# Substitutions in a helical minibinder against a mycobacterial hemerythrin-like protein

A methionine on one of the target's helices stands at the middle of this binding site, with valines, prolines and a phenylalanine nearby and charged residues further out. The target is a hemerythrin-like domain-containing protein from Mycobacteriaceae, and the binder is an 84-residue minibinder. All structures and binding effects here are model predictions, and experiments might show otherwise.

Target sequence: MTSMTVSAELTREHREIDHAILAFSEKLDGGSMQGELLTDTLEALRRHIYLEEVILFPPLREAGIVMPIFVMMREHGELWHTMAALEKLLADGNDFQRLRDTCTQLLDQLHQHNSKEEPVIYPNADTGLPPQTSAELTRFIETGHTPQGWMCQQANA

Starting design: QDRDRDGDRDRDRERRRRELRREFREDVREFAREIREDFRRMSPEYRRRIIRNAAEFFRFYARKFGDDEEEVEELIRLFRRELQ

The two are predicted to dock like this:
């Protein structure tokens, strides 16, 4: 038995992603573009979204948590677009100002998103998931990977 | 002079609240339109769970932005109308 709830584990991932984007931005302000850090962070965010849309949200929708999840999934699509913009800016490598501004945009989007998801969605993960699903989530957090080429449901919206 | 600064901040906060309220009402309409056909085919029990959960979400928004219970009830009425 772990000492952490599903909600606490997912919230920790939010903080880790927030911190990594802030660290990238701080280095960028100092003239250093830590490309691997940003690439790894964006993959962590995509993986987090995969976990939510594929494992966490379906049983919560079955329980009647439908409108908040609709909002979360639309915001995932917006995050997806901003992440794609960051990847392009990173590949081009020469517009530090736009890269910095887009990181600020991503952090603001995450703040608005996470401030709803954490109090509205995540408590239901601790009380409303079948034990098998909770175990699957914990296992994915530890060792899971996103299938190649997966895109969030609203990426093309 | 101090009243002018306080008044400007109050007007800015109120403007932001109105904008957020409008945006959330549009989210409510969009959600209702998106699920309308599926909602009709759902069991009555599942429909009640969705409405109850949506009302809880409306109250979360109301607390976050200082809206009162009348605004929550208006959102519930809007949601029910759009689902028809």
């Amino acid at each position: 038995m772990t000492s952490m709830t599903v909600s606490a584990e997912l919230t920790r991932e939010h903080r880790e992603i927030d911190h990594a984007i802030l660290a990238f931005s701080e280095k960028l302000d100092g003239g250093s573009m830590q490309g691997e850090l940003l690439t790894d962070t964006l993959e962590a965010l995509r993986r987090h979204i995969y976990l939510e849309e594929v494992i966490l949200f379906p049983p919560l929708r079955e329980a009647g948590i439908v409108m908040p999840i609709f909002v979360m999934m639309r915001e995932h699509g917006e995050l997806w677009h901003t992440m794609a913009a960051l990847e392009k800016l990173l590949a081009d490598g020469n517009d530090f100002q736009r890269l910095r501004d887009t990181c600020t945009q991503l952090l603001d989007q995450l703040h608005q998103h996470n401030s709803k998801e954490e109090p509205v969605i995540y408590p239901n993960a601790d009380t409303g998931l079948p034990p098998q699903t909770s175990a699957e989530l914990t296992r994915f957090i530890e060792t899971g990977h996103t299938p190649q080429g997966w895109m969030c449901q609203q990426a093309n919206a | 002079q101090d009243r002018d600064r306080d008044g400007d901040r109050d007007r800015d906060r109120e403007r932001r609240r109105r904008e957020l309220r409008r945006e959330f009402r549009e989210d409510v309409r969009e959600f209702a339109r998106e699920i309308r056909e599926d909602f009709r085919r759902m069991s009555p029990e599942y429909r009640r769970r969705i409405i109850r959960n949506a009302a809880e979400f409306f109250r979360f928004y109301a607390r976050k932005f200082g809206d009162d219970e009348e605004e929550v009830e208006e959102l519930i009425r809007l949601f029910r109308r759009e689902l028809q």

Initially, binder Phe24, Val28 and Phe31 on helix 1 join Ala54, Phe57 and Phe58 on helix 2 around target Met67. Binder Asp27 and Glu30 form salt bridges with target Arg74. Each variant is made from the best design so far, and its substitutions are kept only where stated.

## F31L

The F31L variant, set against the starting design, is predicted to be a roughly equivalent binder. Leucine meets target Val66, Met67 and Phe70 as phenylalanine does, although binder Phe24 loses target Met67. An aromatic ring seems unnecessary here.

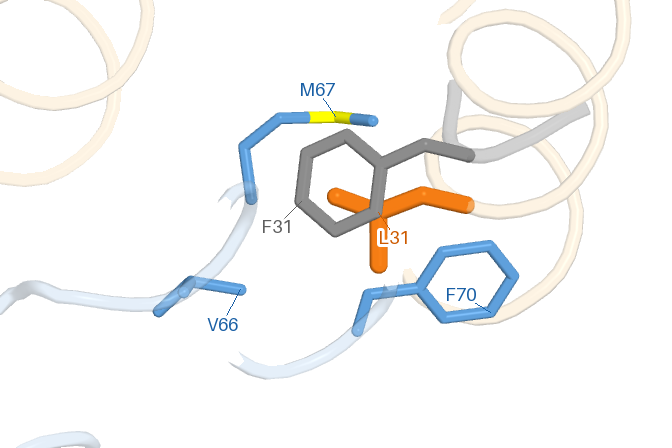
F31L beside target Val66, Met67 and Phe70, with the old side chain gray, the new one orange and target residues blue. Each close-up shows one of several predicted models, with close polar atoms joined by dashes; only those that persist from model to model count as bonds in the text.

## K64L

The K64L variant's engagement with the target likely remains steady. Binder Lys64, on helix 2, hydrogen-bonds to target Ser115, whereas leucine finds no lasting partner. That bond appears to add little.

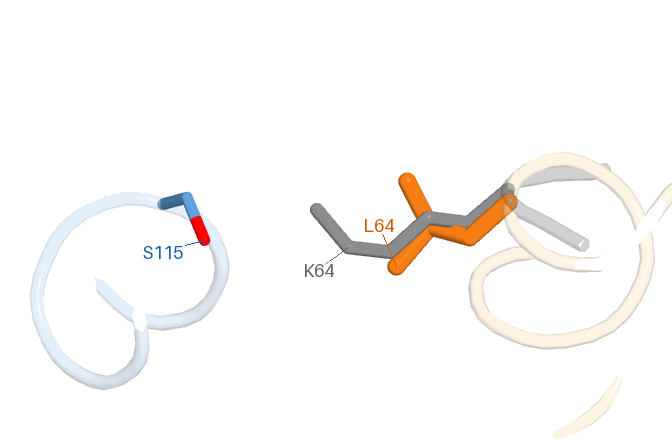
K64L beside target Ser115.

## N53H

The N53H mutant should bind the target about as well as the best design so far. On helix 2, histidine retains the asparagine's contacts with target loop residues Gly64 and Ile65 but misses Pro68. New contacts, including binder Phe57 with target Lys116, may compensate.

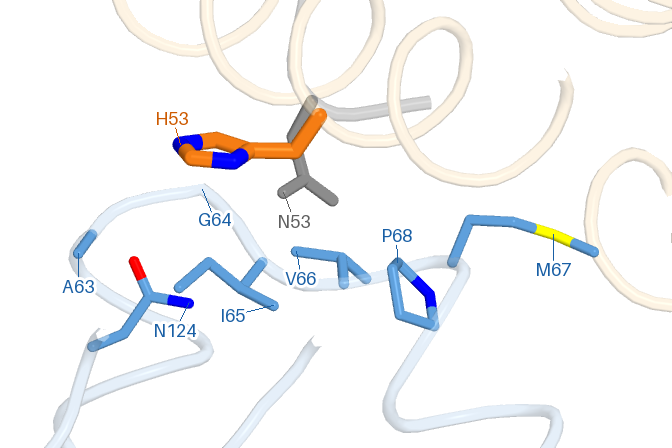
N53H beside target Ala63 through Pro68 and Asn124.

## F31Y

Under F31Y, predicted affinity for the target goes down sharply. Tyrosine still touches target Val66, Met67 and Phe70, but binder Phe24, Ala54 and Phe58 all lose the methionine. Since leucine is tolerated, the likely problem is the added hydroxyl, which brings length and polarity into a nonpolar cluster.

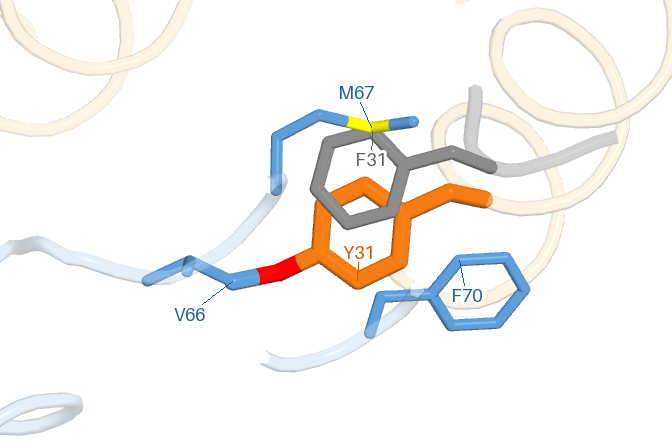
F31Y beside target Val66, Met67 and Phe70.

## E34K/F57L

For E34K/F57L, the prediction is a regression from the best design so far. Binder position 34, on helix 1, stays against target Phe70 despite the charge reversal. Binder Leu57 keeps target Pro68 and Val120 but loses Met67 and Val71. Leucine's shorter reach is a plausible cause, though this variant cannot separate the substitutions.

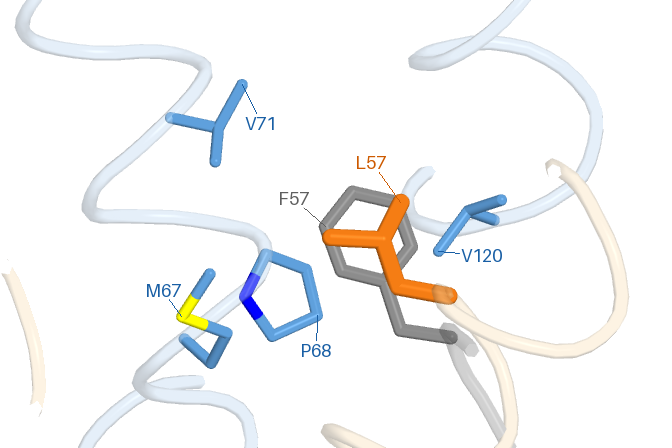
F57L beside target Met67, Pro68, Val71 and Val120.

## F24R/Y46K

Against the best design so far, F24R/Y46K likely loses on binding. Binder positions 24 and 28 both give up target Met67. On binder helix 2, Lys46 forms a salt bridge with target Glu62 but lacks the tyrosine's hydrogen bond to the target's Arg61 backbone. The new charge pair apparently cannot cover these combined losses.

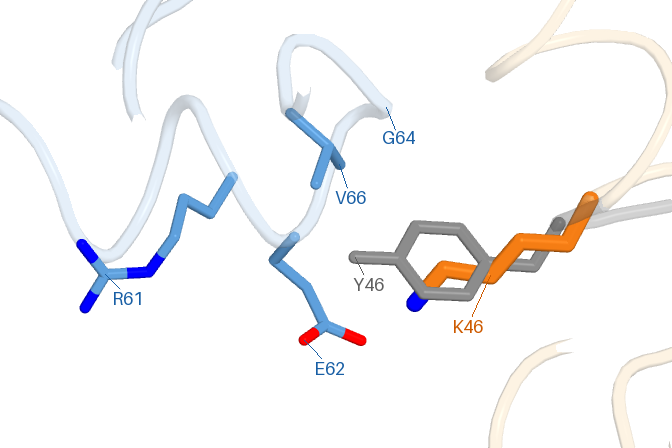
Y46K beside target Arg61, Glu62, Gly64 and Val66.

## F57L

The F57L variant, set against the best design so far, is predicted to be a much weaker binder. Leucine holds target Met67, Pro68 and Val120 but no longer reaches Val71, and binder Glu34 leaves target Phe70. Made alone, this substitution suggests that the phenylalanine ring is needed to span the hydrophobic patch. The contacts do not explain the milder loss alongside E34K.

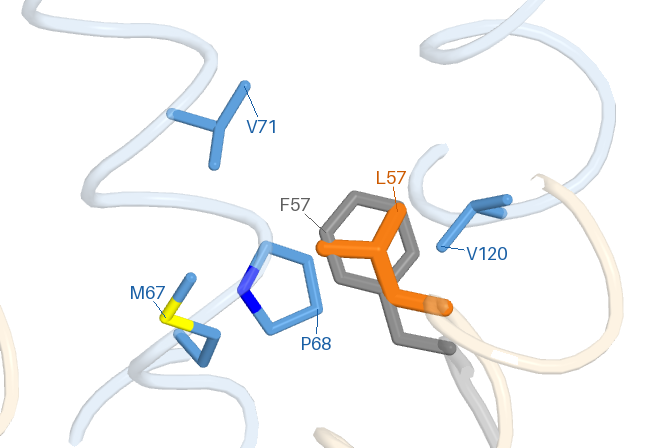
F57L with target Met67, Pro68, Val71 and Val120.

## E34D/R49P

The E34D/R49P variant's engagement with the target likely stays about level. Binder Asp34 still meets target Phe70. On helix 2, binder Arg49 only grazes target Glu62 through Gly64, and proline makes no lasting contact. Binder Tyr46 loses its contacts and Glu30 its salt bridge, perhaps offset by gains such as a hydrogen bond from binder Asn53 to the target's Val66 backbone. Proline usually strains a helix, but no net cost shows here.

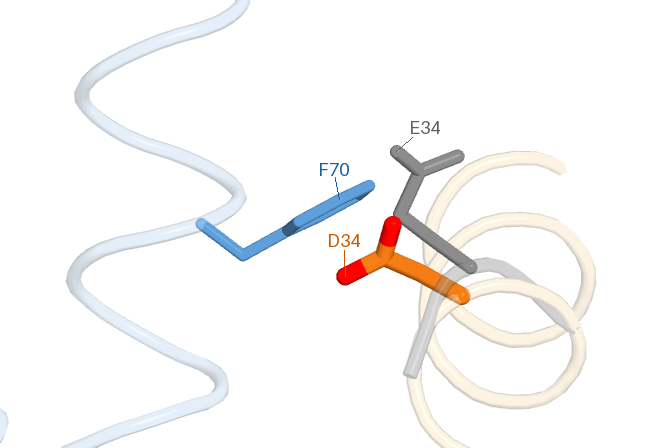
E34D beside target Phe70.

## I50Y

The I50Y mutant should bind the target far less avidly than the best design so far. Both side chains rest against target Val66, but with tyrosine, binder Tyr46 loses target Arg61 and Glu62, and binder Asn53 loses target Pro68. The larger ring probably displaces this stretch of helix 2.

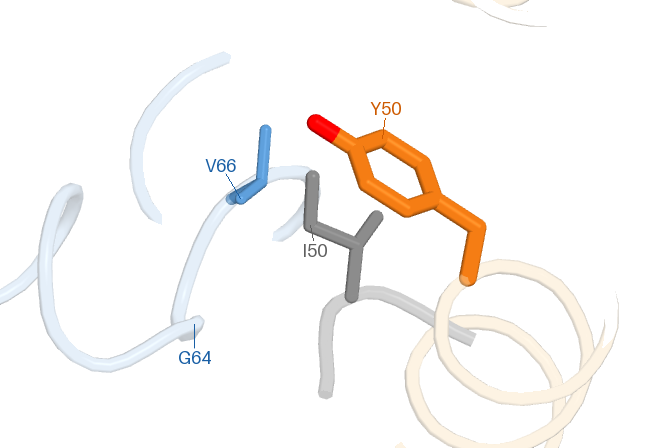
I50Y beside target Gly64 and Val66.

## R47Q/N53Q

Under R47Q/N53Q, computed affinity falls steeply. Binder position 47 has no stable target contact before or after. Binder Gln53 keeps target Gly64 and Ile65 and loses Pro68, as the tolerated histidine does, so that loss alone seems insufficient. Binder Phe24 and Phe58 also leave target Met67, and binder Glu34 leaves target Phe70. Neither substitution can be singled out.

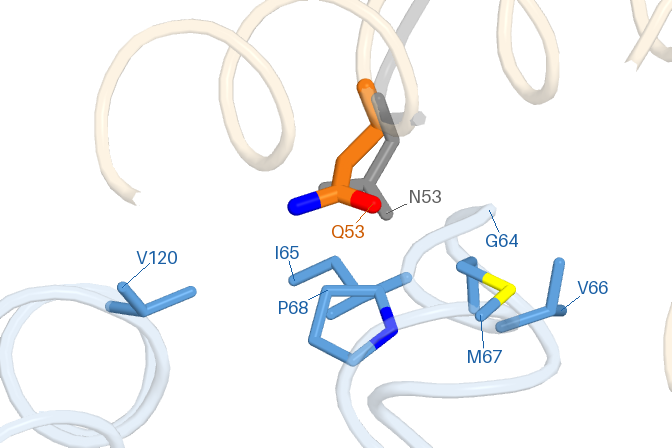
N53Q beside target Gly64 through Pro68 and Val120.

## Y61H

For Y61H, the prediction is an improvement on the best design so far. Binder Tyr61, on helix 2, lies against target Lys116, while histidine has no persistent contact. On helix 1, binder Leu20 gains target Gln112, and binder Glu23 replaces Glu30 in bridging to target Arg74, though binder Phe24 loses target Met67. The benefit may be indirect, through a shift in how the binder sits. Y61H is carried forward.

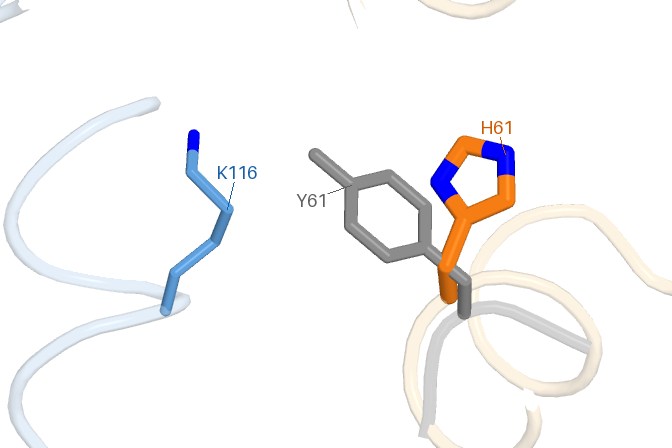
Y61H beside target Lys116.

## D27L/F57L

Against the best design so far, now carrying Y61H, D27L/F57L likely loses heavily on binding. Binder Leu27 keeps target Val71 and Arg74 and adds Phe70, but it cannot form the aspartate's salt bridge. Binder Glu23 also loses target Arg74, although binder Glu30 regains it. Binder Leu57 misses target Val120. Given its earlier effect alone, F57L could account for the drop.

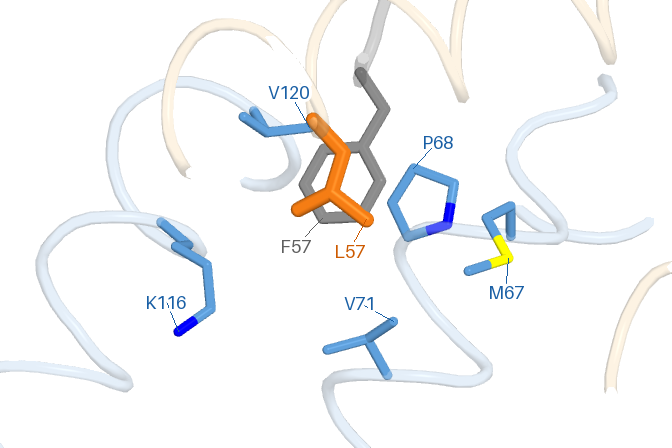
F57L beside target Met67, Pro68, Val71, Lys116 and Val120.

## D27R/F31A

The D27R/F31A variant, set against the best design so far, is expected to be a weaker binder. Binder Arg27 trades the salt bridge with target Arg74 for one with Glu78, and the small binder Ala31 falls short of target Val66. Binder Arg16 also loses its bridge to target Asp108. Rearranged charges, reduced hydrophobic bulk or both may be responsible.

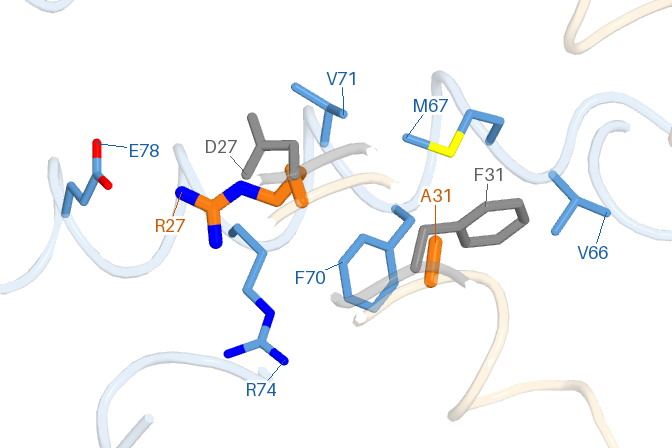
D27R/F31A beside target Val66, Met67, Phe70, Val71, Arg74 and Glu78.

## R49W

The R49W variant's engagement with the target likely fades markedly. Tryptophan settles against target Gly64, which arginine only brushes. Meanwhile binder Tyr46 loses its hydrogen bond to target Arg61, and binder Ile50 and Asn53 lose target Val66 and Gly64, respectively. The rigid ring may wedge helix 2 away from the loop.

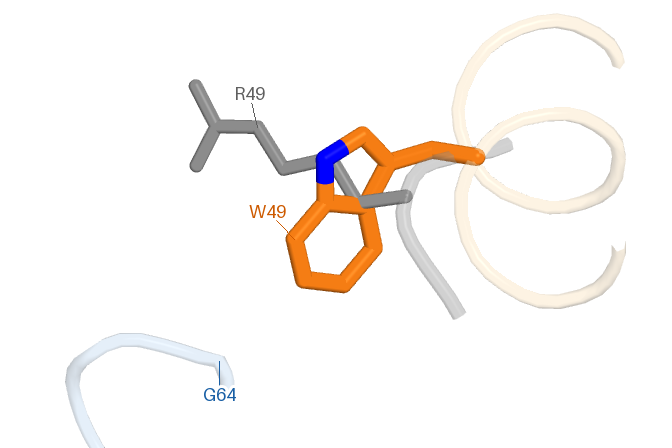
R49W beside target Gly64, with the old binder overlaid on the new pose.

## E30N/F65N

The E30N/F65N mutant should bind the target more avidly than the best design so far. Binder Asn30 keeps the glutamate's contact with target Phe70, and position 65 on binder helix 2 has no lasting target contact either way. Binder Phe24 returns to target Met67. Binder Lys64 hydrogen-bonds to target Gln112, rests against Ser115 and escapes the like charge of Lys116. These indirect changes may explain the gain, though neither substitution is isolated. Both are carried forward.

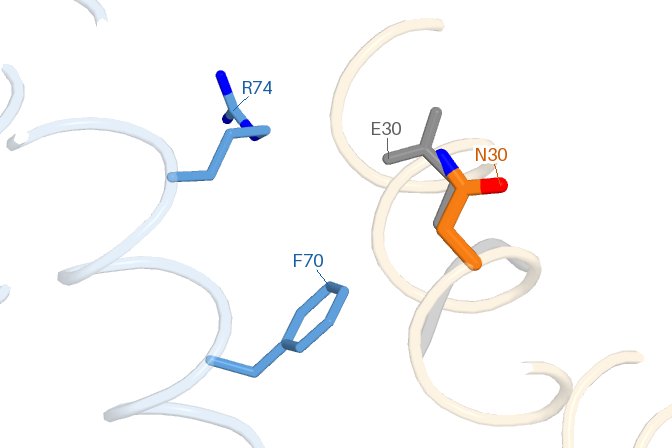
E30N beside target Phe70 and Arg74.

## F57V

Under F57V, modelled affinity drops far below that of the best design so far. Valine touches target Met67 and Pro68 but reaches neither Val71 nor Val120, and binder Phe24, Asp27 and Asn30 lose contacts too. As with leucine, a smaller side chain seems unable to fill the patch.

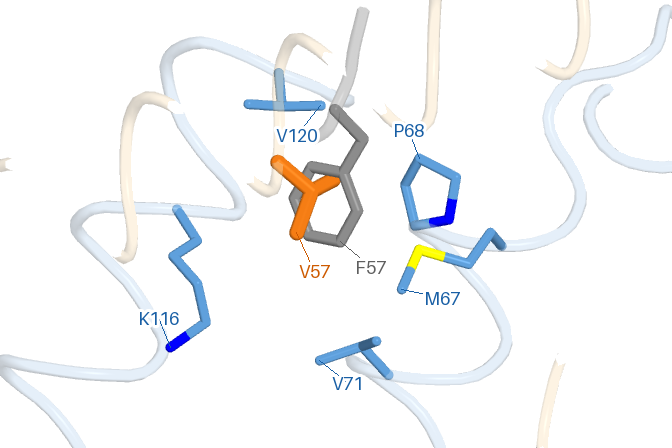
F57V beside target Met67, Pro68, Val71, Lys116 and Val120.

## F24W/D27W

Against the best design so far, F24W/D27W likely loses on binding by a wide margin. Binder Trp24 still meets target Met67, but binder Ala54 no longer does. Binder Trp27 gains target Phe70 while giving up Val71 and the salt bridge to Arg74. Crowding and the missing charge are both plausible causes.

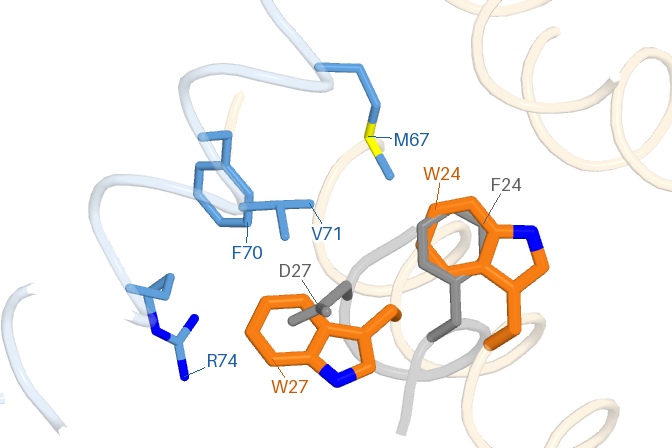
F24W/D27W beside target Met67, Phe70, Val71 and Arg74.

## The design with E30N/Y61H/F65N

The best design overall carries E30N/Y61H/F65N. It is predicted to bind better than the starting design, and its interface is modelled with confidence.

Final sequence: QDRDRDGDRDRDRERRRRELRREFREDVRNFAREIREDFRRMSPEYRRRIIRNAAEFFRFHARKNGDDEEEVEELIRLFRRELQ

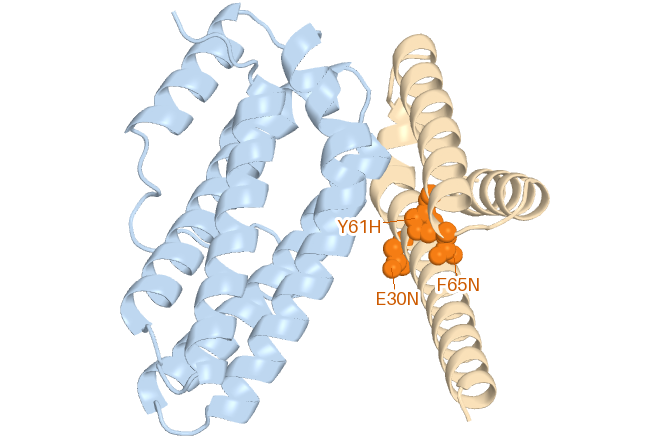
The whole complex, with the target pale blue, the binder pale orange and the E30N/Y61H/F65N side chains as orange spheres.

The predictions favor a closely fitted hydrophobic cluster around target Met67, built from binder Phe24, Val28, Phe31, Ala54, Phe57 and Phe58. The clearest preference is for phenylalanine at binder position 57, spanning target Met67, Pro68, Val71 and Val120. Binder position 31 accepts phenylalanine or leucine, and Ile50 suits target Val66. Binder Phe60 covers target Lys116, Pro119 and Val120, though alternatives are untested.

Around this core, the favored design offers the acidic Glu23 and Asp27 to target Arg74, and Arg16 to target Asp108. Binder Tyr46 and Asn53 hydrogen-bond to the target backbone. The predicted gains come with modestly sized polar residues at the binder's margins: His61, and Asn30 together with Asn65.

The predictions argue against smaller side chains at binder position 57, tyrosine at 31 or 50, and tryptophan at 49. Replacing binder Phe24 or Asp27 also looks unfavorable, although that evidence comes only from paired substitutions.